Engineer: A tryptophan on one of the target's strands, next to a methionine, is the landmark of this site. The target is a META domain-containing protein from Micrococcaceae, and the binder is a 71-residue minibinder.

The target sequence is MRGTDATGEVAWLGTDPLTVSSRKANGEWTLFVHTPCNYLQVAVSVQNDVLTQLWRMVSDRGCQEPTDDYQAWTEQLFEQPVQWKLDGDTLTLRNSHATIELKES

The starting binder is NRLVVRARGITLESLDPIESPEERRDVRSLMRRVVVNLLESGEPLPEEILIYNSGKGRSYRLRVTRHPRAQ

Computed backbone of the complex, before any changes:
Amino acid sequence: MRGTDATGEVAWLGTDPLTVSSRKANGEWTLFVHTPCNYLQVAVSVQNDVLTQLWRMVSDRGCQEPTDDYQAWTEQLFEQPVQWKLDGDTLTLRNSHATIELKES
Amino acid sequence: NRLVVRARGITLESLDPIESPEERRDVRSLMRRVVVNLLESGEPLPEEILIYNSGKGRSYRLRVTRHPRAQ
């Protein structure tokens, strides 16, 4: 996977990739996201091609540098609405924080 | 004044007190959602989790304990 933000290419995504999957439960879409340190479950509202975080749960494992920054960066992505696009097996998530591209399994 | 939710063999307990009746009601609802999501994730149960409520800008630390379900 790869990604960019205001600093340019986000190199750690190539070495320590994120994983994202989704499920609808109790009438609510939830994203299951694994980072190099913790995992998170993000409940979202879906309107057109935009995801809006309603709430999230994060496993509370202590993160050491540099994975604490990776975790914070990932959580910040969902602090703002996220535009999604699935093109073939590539999922793109984009907002003002970052753009990331993931391969769908 | 801590919140406790027991469901489906799991107990969630807030590590910090939650005082507002409205906040306690909202957090309890989220905790019930969390139990379902933890069981359906296929992940080992963590000992602690953090819930962040975007609408309120508040976070809550919870302890997670597994126990036999009441029959």

How do they fit together?

Analyst: The structures and every effect on binding come from a prediction of the interface, with nothing measured. The binder's first helix lies across the target's sheet, with Leu30, Arg33 and Val34 against that tryptophan, Trp55. The binder's third strand pairs with the target's edge, its residues 48, 50, 52 and 54 making backbone hydrogen bonds to the target's Asp60, Val58, Arg56 and Leu54, respectively.

Engineer: All edits are to the binder. What happens with Glu40 to Gln and Leu50 to Gln?

Analyst: Together they are predicted to be harmless, though no help, so the start remains the working design. Helix residue 40 loses its salt bridge to the target's Arg23 but still rests against it and forms a backbone hydrogen bond. Strand residue 50 keeps its bond to the target's Val58, which needs only backbone atoms.

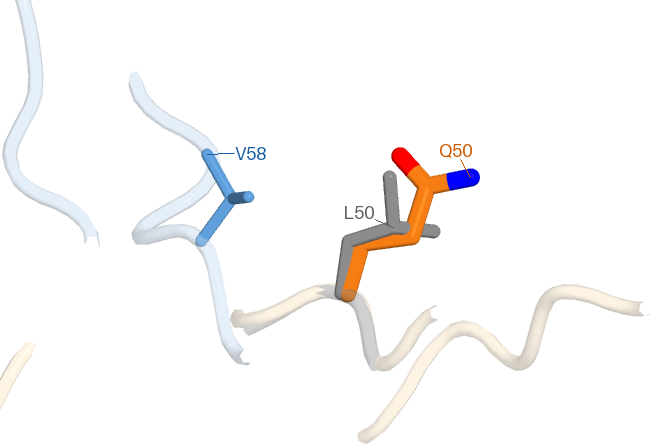
Leu50 to Gln beside the target's Val58, with the old side chain gray, the new one orange and target residues blue. Throughout, dashed lines are the polar contacts of just the one model drawn; some don't hold up in repeat predictions, and the text doesn't count them.

Engineer: What about Val36 to Thr with Asn53 to Tyr?

Analyst: The candidate scores level with the working design and is set aside. Helix position 36 has no lasting target contact either way, and strand position 53 only grazes the target's Leu54 and Trp55, even as tyrosine. Neither new side chain finds a real partner.

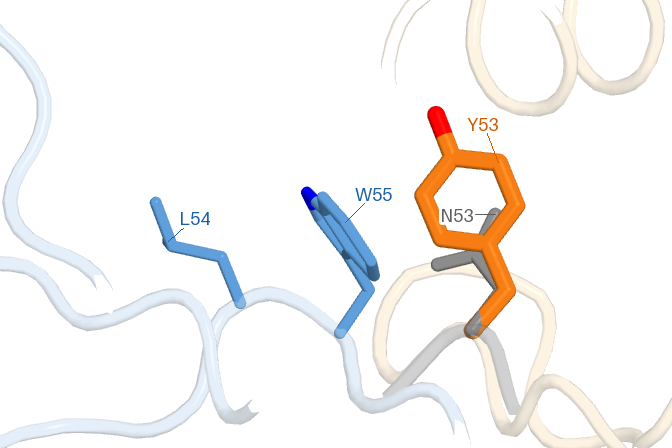
Asn53 to Tyr near the target's Leu54 and Trp55.

Engineer: And Glu40 to Pro, Glu48 to Met and Ile51 to Lys?

Analyst: Predicted affinity decreases. The binder shifts, with Met48 lying against the target's Tyr39 and residues 57 to 59. Lys51 forms a salt bridge with the target's Glu75 but sits near its like-charged Arg56. Pro40 loses the target's Arg23, and the binder's Arg33 and Ile49 come off the target's Trp55 and Met57. Proline may also strain the helix, but no single edit can be blamed.

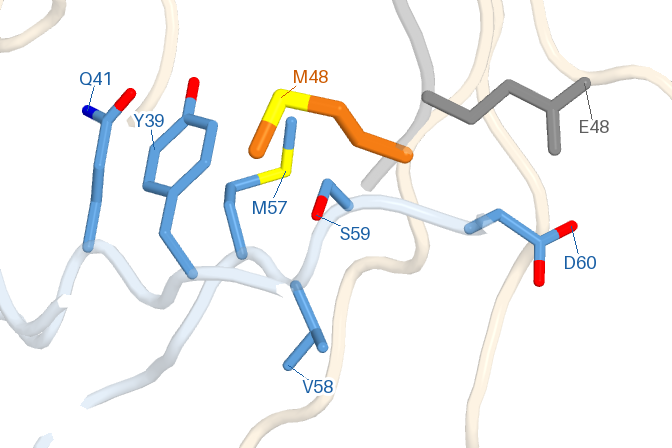
Glu48 to Met, with the old binder laid onto the new pose, near the target's Tyr39, Gln41 and Met57 to Asp60.

Engineer: What does Ile51 to Tyr do alone?

Analyst: It is disfavored by the calculation, and the binder has no reliable placement. The isoleucine, in the pairing strand, only brushes the target's Trp55, Arg56 and Met57. Its beta-branched shape suits a strand, so it may support the binder's own structure.

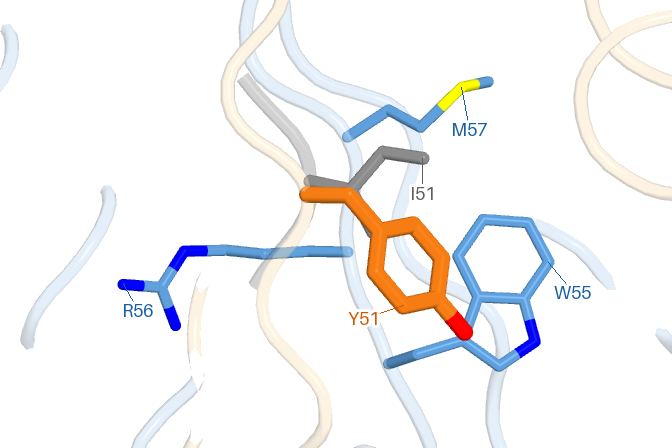
Ile51 to Tyr near the target's Trp55, Arg56 and Met57.

Engineer: How about Ile49 to Ala with Ile51 to Glu?

Analyst: Predicted affinity decreases sharply, and no dependable complex emerges. Ile49 normally rests on the target's Met57. Shrinking it and charging its neighbor on the same face of the strand probably strips away hydrophobic surface that this region needs.

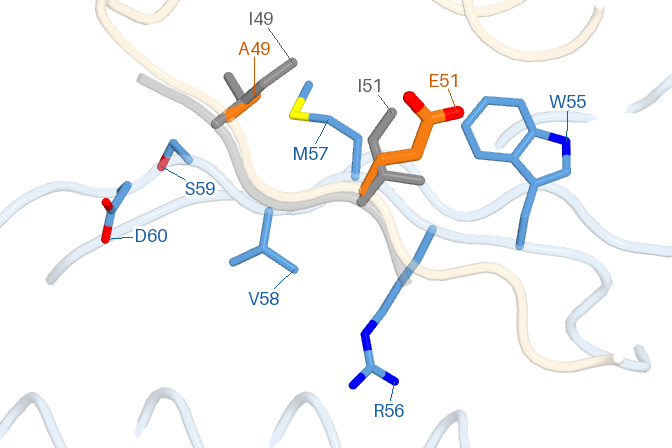
Ile49 to Ala and Ile51 to Glu beside the target's Trp55 to Asp60.

Engineer: What comes of Tyr52 to Trp?

Analyst: It is predicted to be harmful. This strand residue keeps its backbone bond and packing with the target's Arg56. The losses are in the binder's helix, where Arg33 stops packing against the target's Glu28 and Trp55, and Val34 leaves its Met57. The larger ring may change how the binder sits.

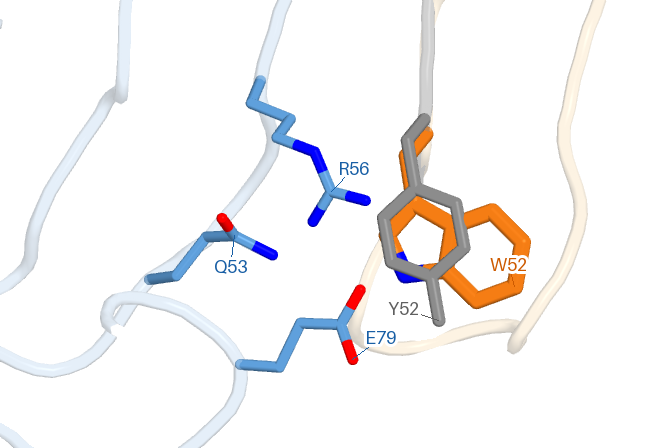
Tyr52 to Trp among the target's Gln53, Arg56 and Glu79.

Engineer: And Leu50 to Ala?

Analyst: Predicted affinity is about unchanged, and the leucine stays. The backbone bond to the target's Val58 survives, and the binder's Tyr52 now touches that valine too. As with glutamine, the backbone seems to do the work here.

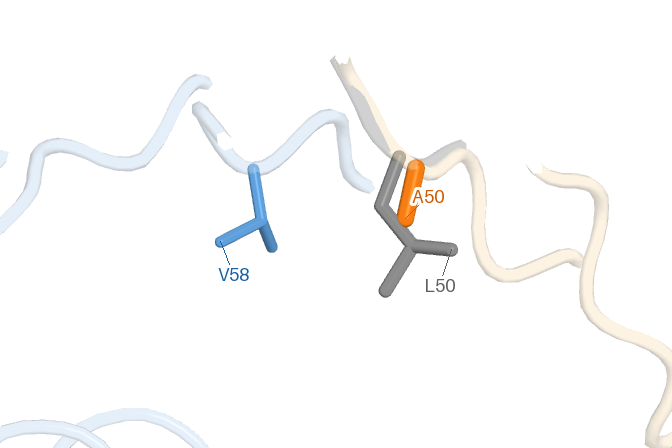
Leu50 to Ala beside the target's Val58.

Engineer: What happens with Ser54 to Val?

Analyst: Predicted affinity increases, and this becomes the working design. The strand residue gives up a hydrogen bond to the target's Gln53 but keeps its packing on Gln53 and Leu54 and its backbone bond to the latter. The binder's Tyr52 also reaches the target's Val58. Valine favors strand geometry, so it plausibly steadies this end of the pairing.

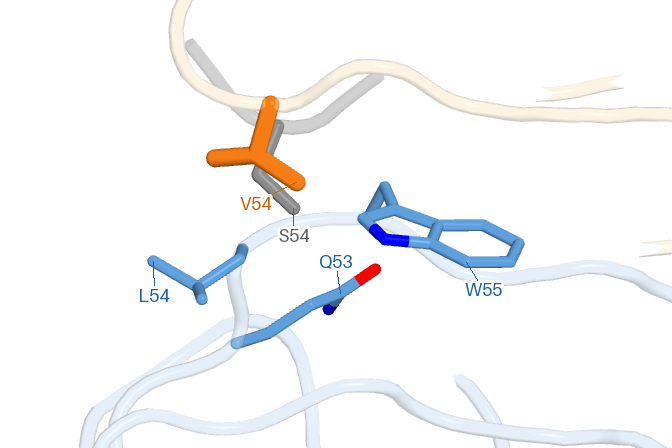
Ser54 to Val beside the target's Gln53, Leu54 and Trp55.

Engineer: What about Asn37 to Leu, Ile49 to Phe and Val54 back to Ser?

Analyst: That scores far below the working design, with no trustworthy pose. Helix residue Asn37 hydrogen-bonds to the target's Gln41, which a leucine side chain cannot do. Phenylalanine adds bulk where Ile49 meets the target's Met57, and serine undoes the earlier gain. Any of these could contribute.

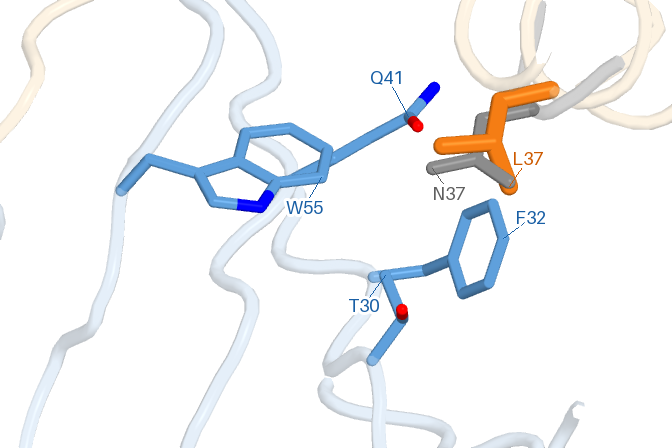
Asn37 to Leu among the target's Thr30, Phe32, Gln41 and Trp55.

Engineer: And Glu40 to Gly with Ser41 to Ile?

Analyst: The calculation is indifferent, so neither is kept. At this end of the helix, Gly40 loses touch with the target's Arg23, while Ile41 extends serine's contact with the target's Phe32 to its Tyr39. A gain and a loss may cancel, or both may matter little.

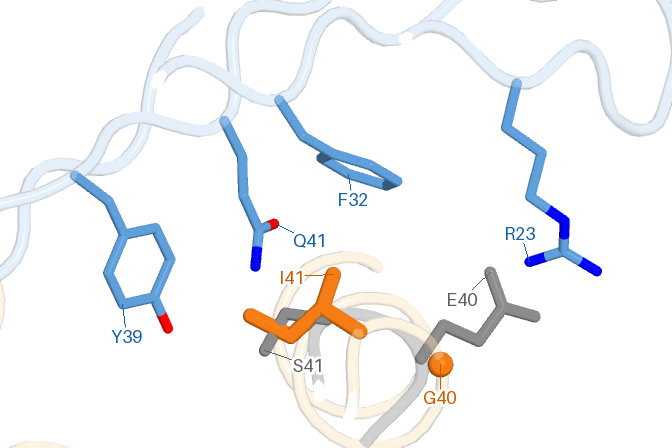
Ser41 to Ile and Glu40 to Gly near the target's Arg23, Phe32, Tyr39 and Gln41.

Engineer: How does Ile51 to Tyr fare with Val54 present?

Analyst: It scores below the working design. The tyrosine reaches the target's Trp55, which isoleucine only skims, but the binder's Arg33 and Val34 lose their packing there. In this model, the ring appears to compete with the helix for the tryptophan.

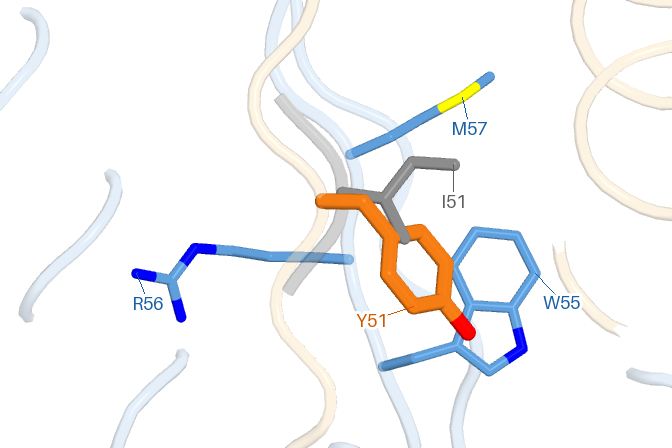
Ile51 to Tyr beside the target's Trp55, Arg56 and Met57.

Engineer: What about Glu40 to Leu?

Analyst: It is predicted to be harmless, without earning a place. Leucine lies against the target's Arg23 and Phe32, replacing a backbone hydrogen bond to that arginine. With glutamine and glycine also tolerated in their candidates, the negative charge looks dispensable.

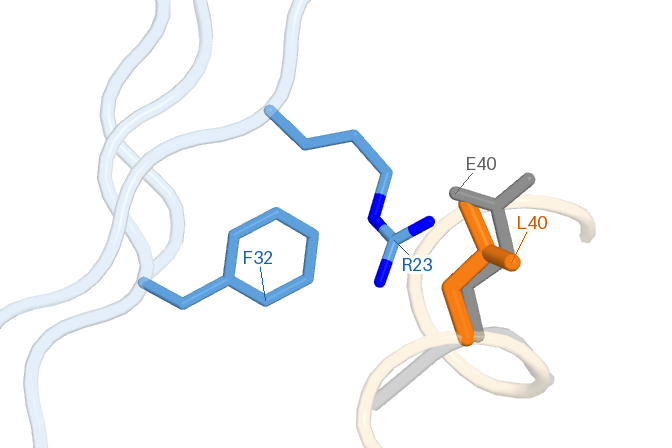
Glu40 to Leu beside the target's Arg23 and Phe32.

Engineer: And Ser29 to Tyr with Gly42 to Glu?

Analyst: The pair is predicted to be helpful, and both enter the working design. Tyr29, in the helix, only grazes the target's Glu28, and Glu42, in the following loop, has no stable target contact. The binder's Ile51 now settles on the target's Met57. These contacts do little to explain the gain, and neither edit can take the credit alone.

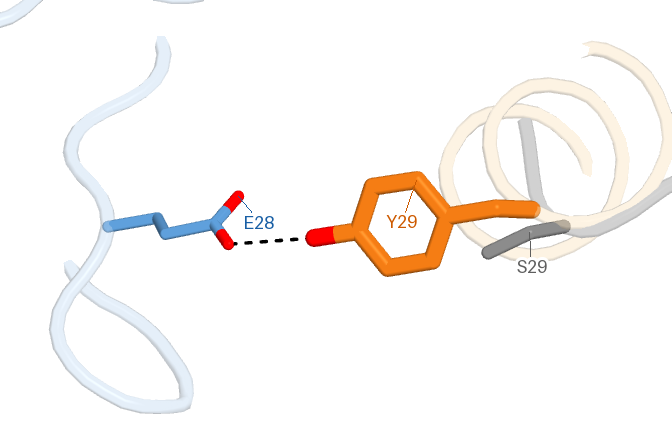
Ser29 to Tyr near the target's Glu28.

Engineer: What comes of Val5 to Tyr, Ile51 to Tyr and Asn53 to Val?

Analyst: The calculation disfavors them. Position 5, in the first strand, stays clear of the target. The binder slides, putting Tyr51 along the target's Met57, Val58 and Ser59, and Val53 on that methionine. Meanwhile the binder's Val34, Asn37 and Glu40 lose contacts with the target's Trp55, Phe32 and Arg23, respectively. The helix's losses may outweigh the strand's gains.

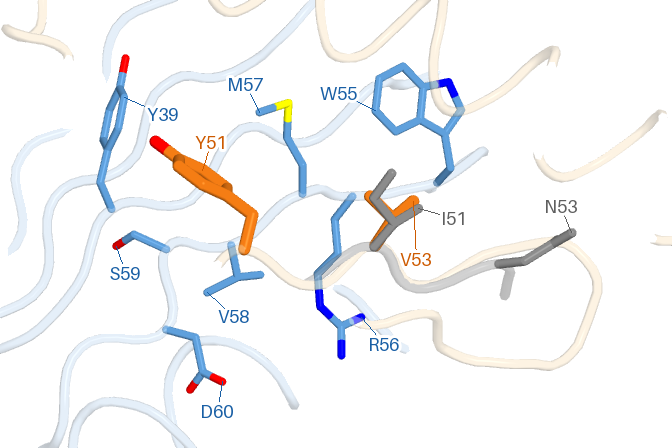
Ile51 to Tyr and Asn53 to Val, with the old binder laid onto the new pose, near the target's Tyr39 and Trp55 to Asp60.

Engineer: How about Val34 to Ile with Ile51 to Tyr?

Analyst: Predicted affinity decreases greatly, and the placement becomes uncertain. Val34 normally touches the target's Trp55 and Met57, and Ile51 shares that methionine. Enlarging both could crowd the patch.

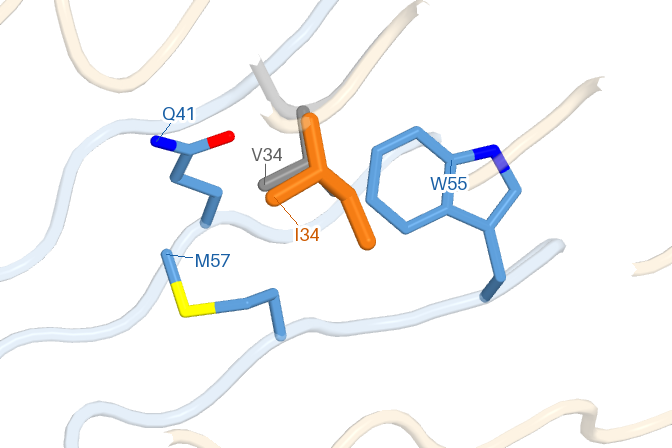
Val34 to Ile among the target's Gln41, Trp55 and Met57.

Engineer: And Ile51 to Tyr alone in this working design?

Analyst: It is predicted to be very harmful, again leaving no reliable pose. The tyrosine is thus enough for a large drop, so the previous candidate says little about Ile34. A compact side chain seems to fit better between the binder's fold and the target's Met57.

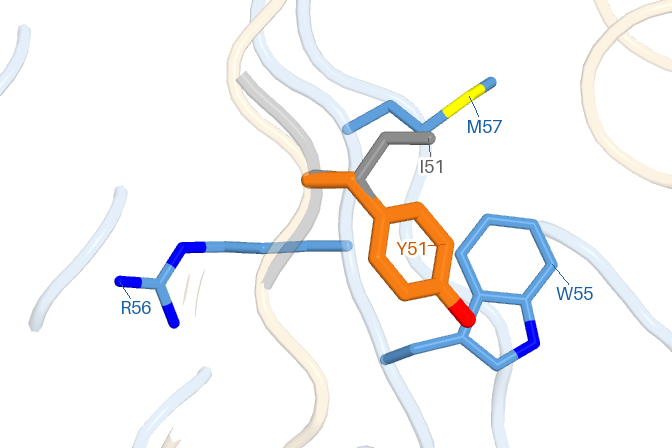
Ile51 to Tyr next to the target's Trp55, Arg56 and Met57.

Engineer: What does Asn53 to Val do alone?

Analyst: It scores below the working design. Both side chains merely brush the target's Leu54 and Trp55, so the contacts offer no explanation. A liking for strands is evidently not enough to make valine useful here.

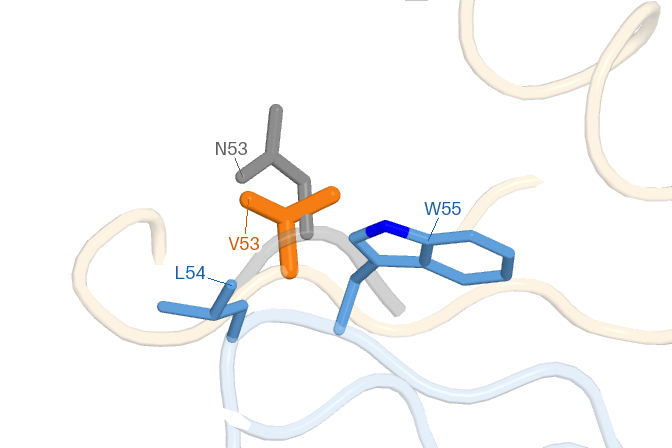
Asn53 to Val near the target's Leu54 and Trp55.

Engineer: What about Val34 to Ala, Glu40 to Leu and Leu50 to Pro?

Analyst: They are strongly disfavored by the calculation. Ala34 hardly reaches the target's Trp55 and Met57, and Leu40 trades the salt bridge with the target's Arg23 for contact with its Phe32. Proline has no backbone NH to donate, and the bonds from binder residues 50 and 48 to the target's Val58 and Asp60 both vanish. Since Leu40 was tolerated earlier, the other edits are likelier causes.

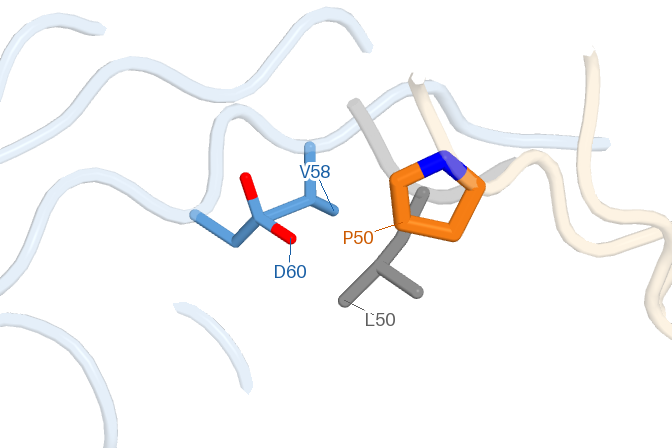
Leu50 to Pro beside the target's Val58 and Asp60.

Engineer: And Leu50 to Glu, Asn53 to Val and Gly55 to Phe?

Analyst: Predicted affinity increases, and all three join the working design. The strand pairing moves along by two residues. Binder residue 50 now bonds to the backbone of the target's Asp60 instead of Val58, despite the like charges, while Tyr52 takes Val58 and Val54 takes Arg56. Val53 lands on the target's Met57, and Phe55 lies against its Trp55, where glycine only skimmed Leu54. Val53 was disfavored alone, so it may pay off only in combination. The phenylalanine could anchor this arrangement, but no candidate isolates it.

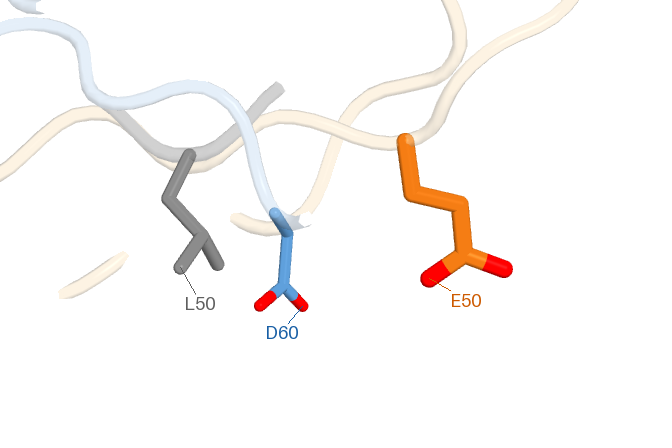
Leu50 to Glu beside the target's Asp60, with the old binder laid onto the new pose.

Engineer: Which design is best overall?

Analyst: This last one, which scores far above the start and has a confidently predicted interface. It carries Ser29 to Tyr, Gly42 to Glu, Leu50 to Glu, Asn53 to Val, Ser54 to Val and Gly55 to Phe.

Its sequence is NRLVVRARGITLESLDPIESPEERRDVRYLMRRVVVNLLESEEPLPEEIEIYVVFKGRSYRLRVTRHPRAQ

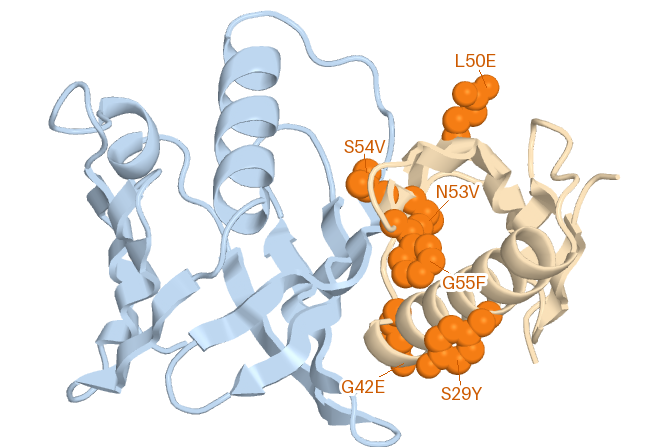
The final complex, with the target pale blue, the binder pale orange and side chains that differ from the start as orange spheres.

Engineer: So what does this target want from a binder?

Analyst: The predictions favor hydrophobic cover for the target's Trp55 and Met57. In the best design, the binder's Leu30, Arg33, Val34 and Phe55 surround the tryptophan, while Val34, Ile51 and Val53 meet the methionine. They also favor a strand paired with the target's Arg56, Val58 and Asp60, with valine at binder position 54 and tyrosine at 52, which there hydrogen-bonds to the target's Glu75.

Around that patch, the binder's Arg33, Asn37 and Glu43 make polar contacts with the target's Glu28, Gln41 and His34, though no edit tests them alone. Binder positions 40 and 50 accept varied side chains, but proline at either appears only in disfavored candidates.

The calculation argues against tyrosine at 51 and tryptophan at 52. Less certainly, because the edits came in groups, it also discourages a charge at 51, shrinking Val34, resizing Ile49 or replacing Asn37 with leucine. Extra strand contacts tend not to be favored when they cost the helix its hold on the target's Trp55.